# Reshaping a minibinder against a Bacteroidota alkyl hydroperoxide reductase

The surface this minibinder covers on its target, an alkyl hydroperoxide reductase from Bacteroidota, is made mostly of loops. They present two tryptophans and a proline, bordered by lysine and arginine side chains. The binder's third and fourth helices lie across this patch.

Target sequence: MKQKFFIALALVFGLTIQSKAGDDVKIGLQIGNKAPEIAEQSVDGKELKLSSLEGKMVLIDFWASWCGPCRRENPAVVAAYKEFKDKKFKNGNGFTVFGVSLDKNKAAWEQAIQDDQLSWDYHVSDLKGWHAKYAAVYGVRGIPANFLIDGNGVIVAKNLRGAALENALEQLLK

Starting binder: DILKLFRELNEESSQKIYNIFKNKGDEEFAESFLDFADFLKSKSKEEKKIRKKEFEKTLLDYYLQ

All structures and outcomes here are computed, and no affinity has been measured. Each mutant is built on the best design so far and compared with it. Residues numbered up to 65 are the binder's unless marked otherwise, and higher numbers are the target's.

## Arg51Asp + Asp61Glu

With Arg51Asp + Asp61Glu, predicted affinity falls sharply. In helix 4, Arg51 lies against the target's Arg141 despite their like charges, while Asp61 touches Pro69 and forms a salt bridge with Arg72. Aspartate could in principle attract Arg141, but the mutant cannot be placed reliably, so its contacts are unknown.

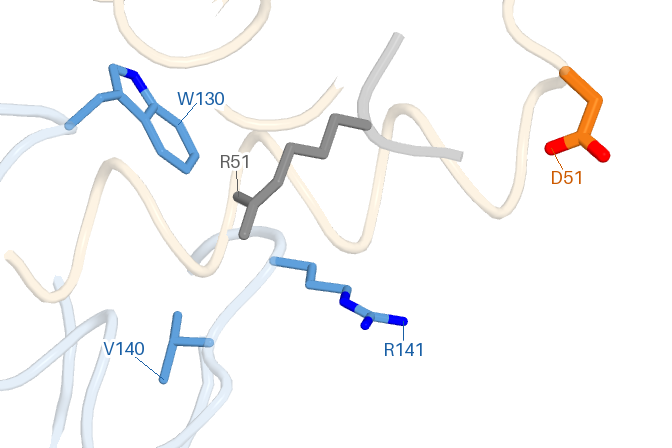
Arg51Asp overlaid on the earlier pose near Trp130, Val140 and Arg141, with the old side chain gray, the new one orange and target residues blue. Here and below, any dashes link polar atoms that lie close in one sampled model; some don't hold up in repeat predictions, and the text doesn't count them.

## Arg51Trp + Thr58Arg

The Arg51Trp + Thr58Arg mutant ranks far higher. Trp51 keeps the Arg141 contact and also reaches the target's Trp130, plausibly replacing charge repulsion with a broad ring that suits both neighbors. Position 58, also in helix 4, moves from Pro69 to Gly142. Ser32 gains hydrogen bonds to Trp130, while Glu28 loses its hold on Asn105 and Ala108. The swaps share the credit, and both carry forward.

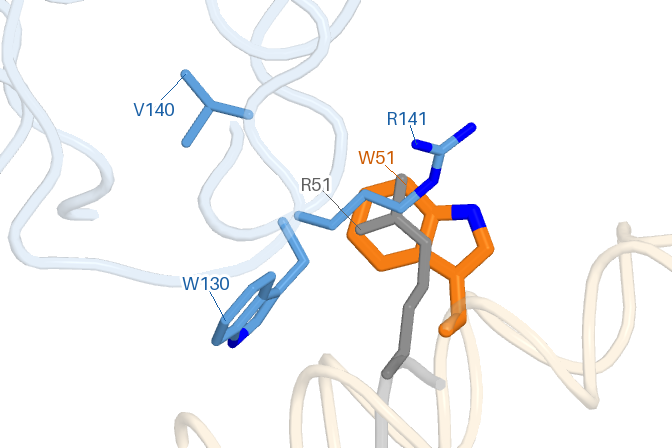
Arg51Trp with target Trp130, Val140 and Arg141.

## Asp35Val + Tyr62Thr

Asp35Val + Tyr62Thr comes out far behind in the prediction. In helix 3, Asp35 pairs with the target's Lys104 and hydrogen-bonds to the Trp130 backbone, and a valine side chain can do neither. Threonine lacks the reach of Tyr62, which touches Pro69 and bonds to the Ile143 backbone. Either loss could matter, but the mutant's placement is uncertain.

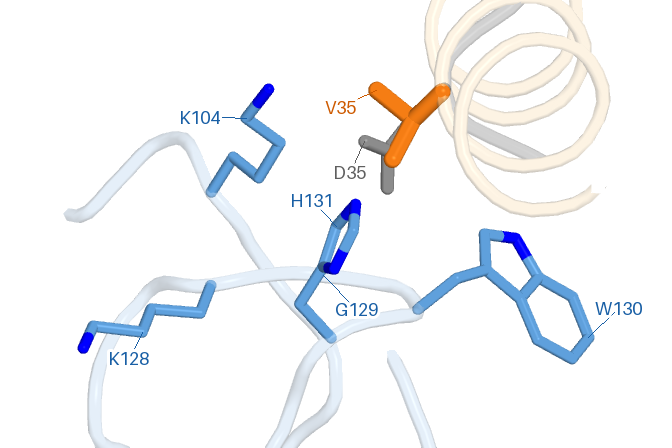
Asp35Val overlaid on the earlier pose near target Lys104, Trp130 and His131.

## Glu28Ile + Gln65Phe

For Glu28Ile + Gln65Phe, predicted binding is greatly reduced. In helix 3, Ile28 rests against the target's Trp66 and Ala108, which glutamate only grazes. At the binder's tip, however, Phe65 gives up glutamine's contact with Arg72. The Ser32 backbone bond to Trp130 and the Tyr62 bond to Ile143 also vanish, perhaps outweighing the added packing.

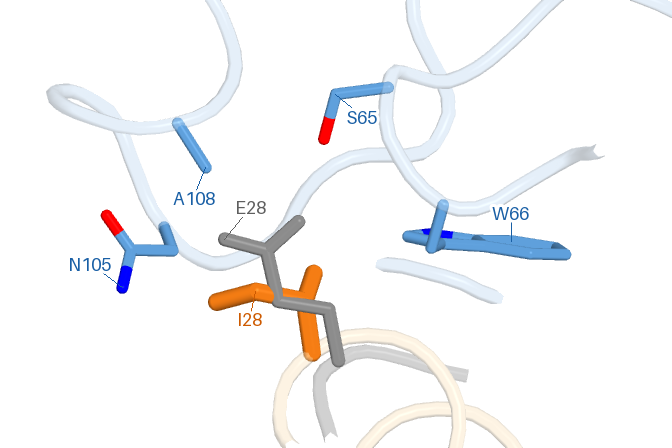
Glu28Ile with the target's Ser65, Trp66, Asn105 and Ala108.

## Glu28Leu + Ser32Leu

Glu28Leu + Ser32Leu ranks much lower, without a dependable docked structure. Glu28 makes only light contact, but Ser32, a turn along helix 3, touches the target's Trp66 and hydrogen-bonds to Trp130. Leucine lacks the hydroxyl and may crowd the space between these tryptophans.

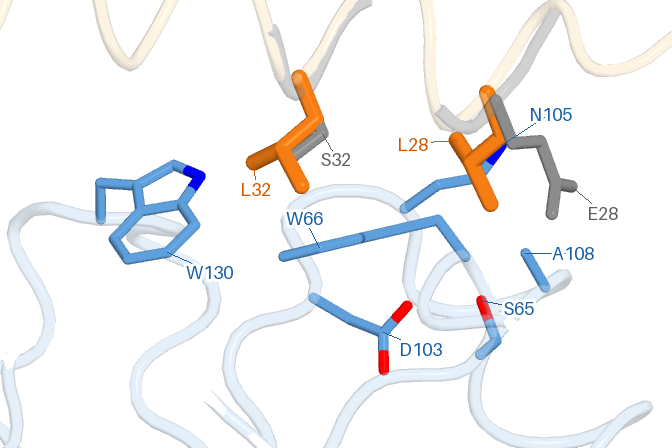
Glu28Leu and Ser32Leu overlaid on the earlier pose near target Trp66, Asn105, Ala108 and Trp130.

## Arg58Asn + Tyr62Phe

The predicted effect of Arg58Asn + Tyr62Phe is negative. Asn58 still touches the target's Gly142. Phe62 keeps Pro69 and adds Pro144 and Arg161, but no longer bonds to the Ile143 backbone. That polar link may be worth more than the extra packing, though the shorter side chain at 58 could also contribute.

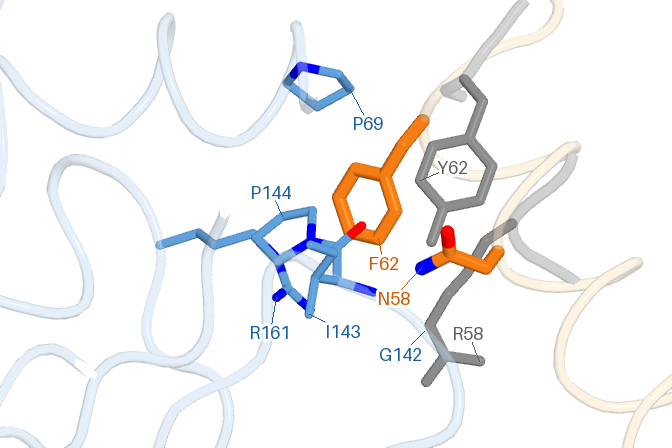
Arg58Asn and Tyr62Phe, with the old binder overlaid on the new pose, near target Pro69, Gly142, Ile143, Pro144 and Arg161.

## Phe39Lys + Phe55Tyr

Phe39Lys + Phe55Tyr lowers predicted affinity steeply, and no trustworthy pose emerges. Phe39 in helix 3 covers the target's Trp130 and His131, while Phe55 meets Trp130 from helix 4. A charged lysine and an added hydroxyl may both sit poorly in this aromatic cluster.

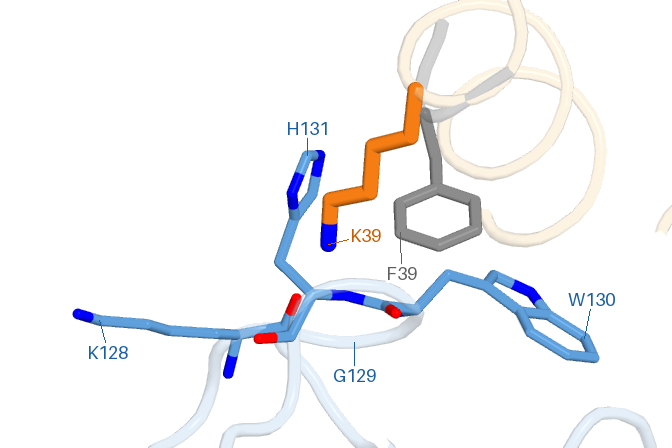
Phe39Lys overlaid on the earlier pose near target Trp130 and His131.

## Glu54Met + Gln65Phe

With Glu54Met + Gln65Phe, the design ranks far lower. In helix 4, Glu54 rests against the target's positively charged Arg141, which neutral methionine only brushes. Phe65 keeps the Arg72 contact this time. Glu28 gains a bond to Asn105, while the Ser32 backbone loses its bond to Trp130. These modest changes do not fully explain so large a drop.

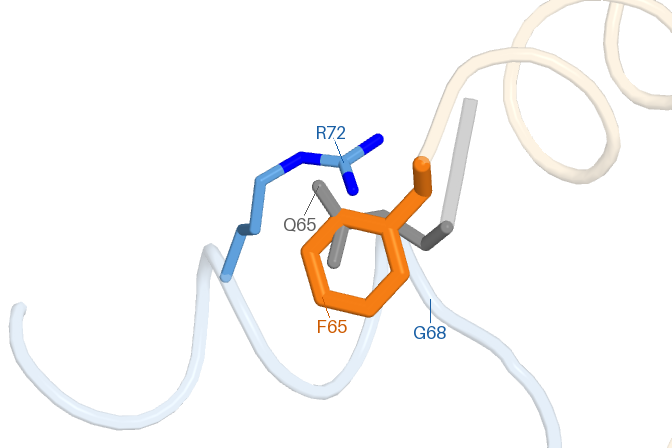
Gln65Phe with target Gly68 and Arg72.

## Trp51Tyr + Asp61Glu

Trp51Tyr + Asp61Glu leaves predicted binding much weaker. Tyr51 touches the target's Arg141 but not Trp130, and the bonds from Ser32 to Trp130 and from Tyr62 to Ile143 disappear. Glu61 gains a salt bridge with Arg161 and other contacts, and Glu28 returns to Asn105 and Ala108. These gains at the edges apparently cannot offset a looser center.

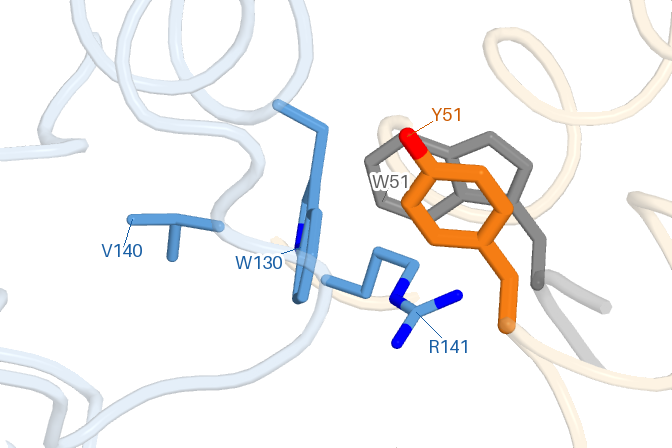
Trp51Tyr with target Trp130, Val140 and Arg141.

## Lys48Arg + Leu59Tyr

With Lys48Arg + Leu59Tyr, both in helix 4, predicted binding is improved. Position 48 makes no lasting target contact before or after. Leu59 makes none either, but Tyr59 reaches the target's Trp66, Pro69, Trp130 and Ile143, and bonds to the Ile143 backbone as Tyr62 gives that bond up. Arg58 gains a bond to the Pro144 backbone. Tyrosine filling an unused nonpolar space is the likely explanation, although it is not tested alone. Both swaps carry forward.

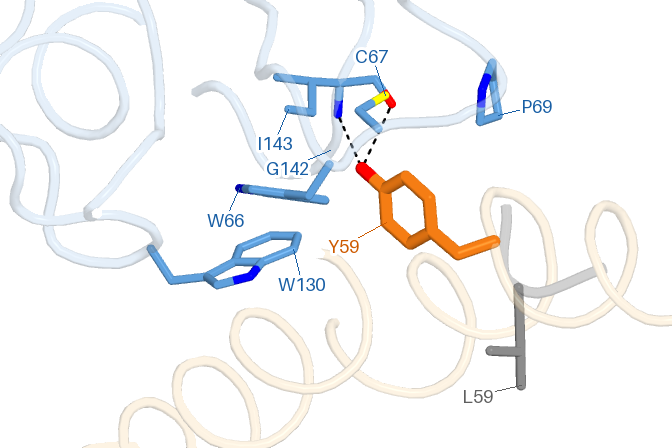
Leu59Tyr with target Trp66, Pro69, Trp130 and Ile143.

## Arg58Met + Tyr63Ala

Arg58Met + Tyr63Ala has a strongly negative predicted effect. Met58 leaves Gly142, Ile143 and Pro144 for the target's tryptophans, while Tyr59 loses Trp66 and Ser32 loses its bonds to Trp130. Near the end of helix 4, Ala63 drops tyrosine's bonds to the Trp66 and Gly68 backbone. These links seem to matter more than relieving the repulsion between Arg58 and Arg161.

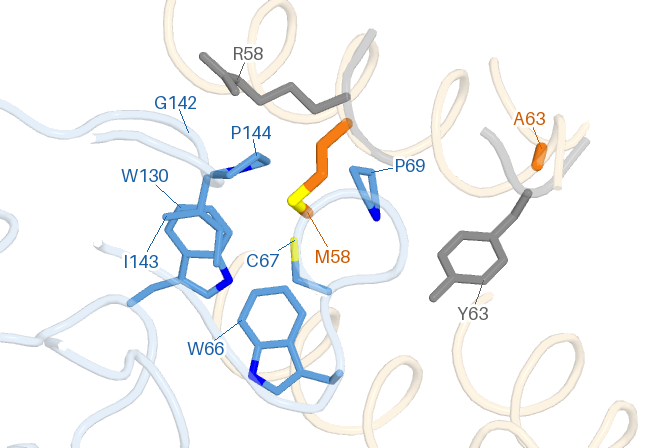
Arg58Met and Tyr63Ala with target Trp66, Pro69, Trp130, Gly142, Ile143 and Pro144.

## Phe36Asp + Tyr59Phe

The Phe36Asp + Tyr59Phe mutant falls far behind in the prediction, with its position on the target unresolved. Asp36 puts a charge where a helix 3 ring meets the target's Trp130. Phe59 keeps its ring but lacks the hydroxyl that presumably bonds to Ile143. Either swap could be responsible.

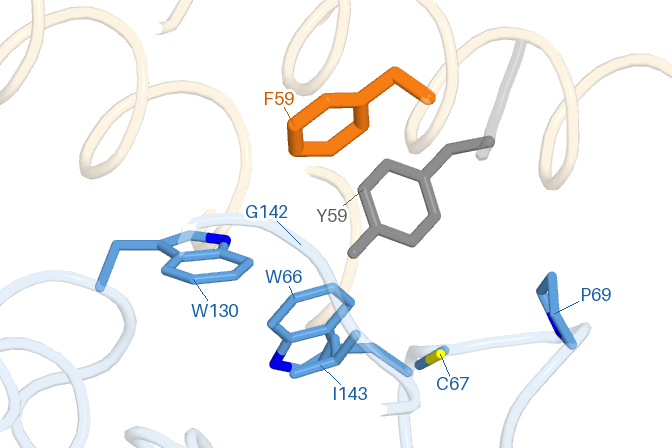
Tyr59Phe with target Trp66, Pro69, Trp130 and Ile143.

## Phe39Ala + Glu54Arg

After Phe39Ala + Glu54Arg, predicted affinity falls a long way. Ala39 scarcely reaches the target's Trp130 and His131, and Arg54 brings a like charge against Arg141. Asp38 gains a bond to His131, but Ile50 loses Arg141 and the Ser32 backbone loses Trp130. Lost aromatic cover and added repulsion are both plausible causes.

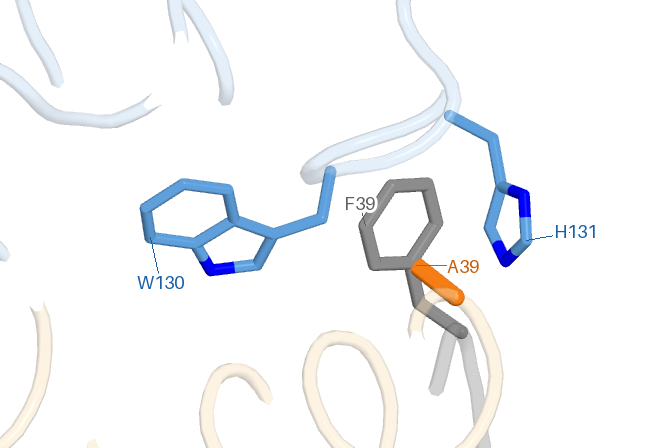
Phe39Ala with target Trp130 and His131.

## Glu28Leu + Ser32Pro

Glu28Leu + Ser32Pro ranks lower. Leu28 keeps the target's Trp66 but loses Ala108 and the bond to Asn105. Pro32 retains the Trp66 contact and the backbone bond to Trp130, but not the side-chain bond. Asp35 and Trp51 also lose touch with Trp130, which suggests that proline, an awkward fit within a helix, shifts the surrounding interface.

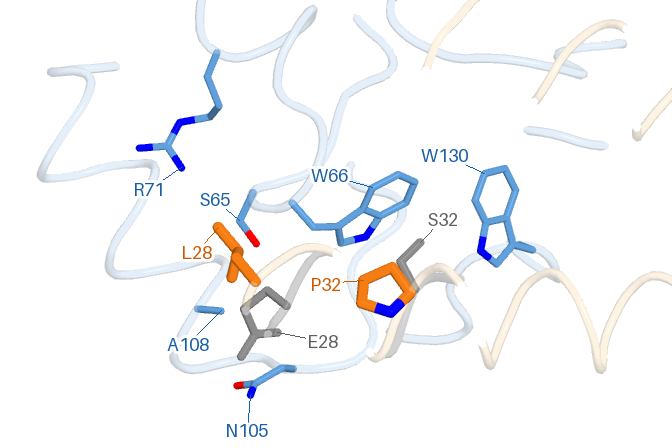
Glu28Leu and Ser32Pro with target Trp66, Asn105, Ala108 and Trp130.

## Phe39Lys + Glu54Leu

For Phe39Lys + Glu54Leu, predicted binding is heavily reduced, and the docking is too uncertain to interpret. Glu54 only skims the target's Arg141, whereas Phe39 covers Trp130 and His131. Every mutant lacking that ring ranks far lower, which points to position 39 without isolating it.

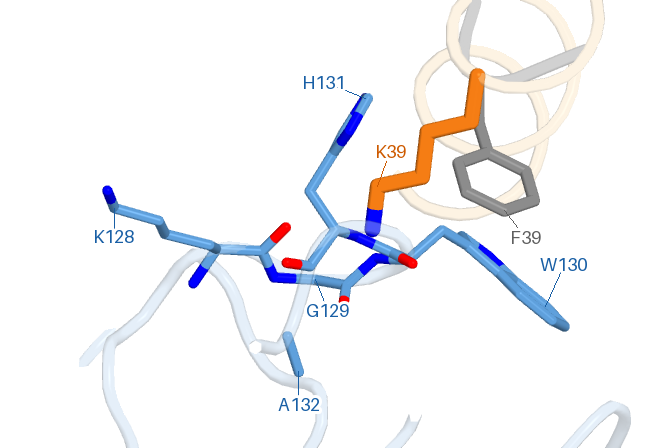
Phe39Lys overlaid on the earlier pose near target Gly129, Trp130, His131 and Ala132.

## Phe36Ala + Tyr62Glu

Phe36Ala + Tyr62Glu ranks well below the best design so far and yields no reliable pose. The swaps remove the ring at 36 that meets the target's Trp130 and the ring at 62 that lies over Gly68, Pro69 and Arg72. Glutamate could attract Arg72, but probably cannot replace that flat surface.

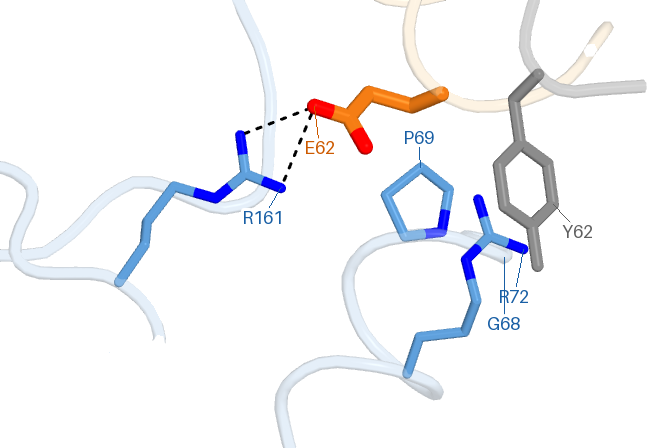
Tyr62Glu with target Gly68, Pro69, Arg72 and Arg161.

## The resulting design

The best design overall carries Lys48Arg + Arg51Trp + Thr58Arg + Leu59Tyr. It ranks far higher than the start, and its interface is predicted with confidence.

Final binder: DILKLFRELNEESSQKIYNIFKNKGDEEFAESFLDFADFLKSKSKEERKIWKKEFEKRYLDYYLQ

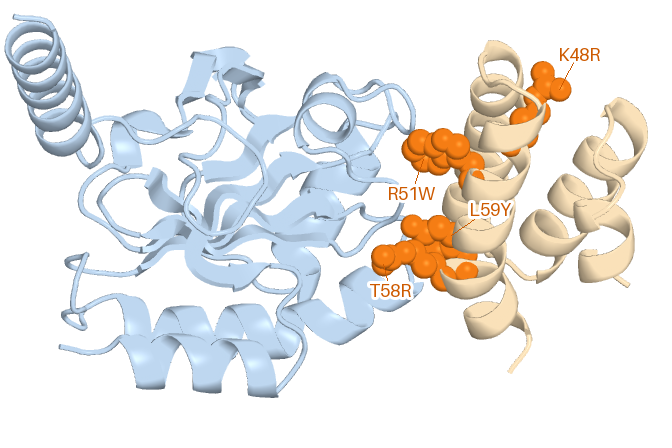
The final complex, with the target pale blue, the binder pale orange and side chains that differ from the start as orange spheres.

## What this target wants

The predictions favor an aromatic enclosure around the target's Trp130, formed by the binder's Phe36, Phe39, Trp51, Phe55 and Tyr59. Tryptophan at 51 spans Trp130 and Arg141, and tyrosine at 59 extends the cluster to Trp66, Pro69 and Ile143. Another ring, Tyr62, covers Gly68, Pro69 and Arg72.

They also favor polar groups that hold this cluster in place: a small hydroxyl at 32 for Trp130, a carboxylate at 35 for Lys104, and glutamate at 28 for Asn105. Arg58, Tyr59 and Tyr63 hydrogen-bond to the target's backbone.

The predictions discourage shrinking or charging the rings, stripping those polar groups, and adding peripheral contacts at the expense of Trp130. Because the swaps all come in pairs, each preference for a single position remains an inference.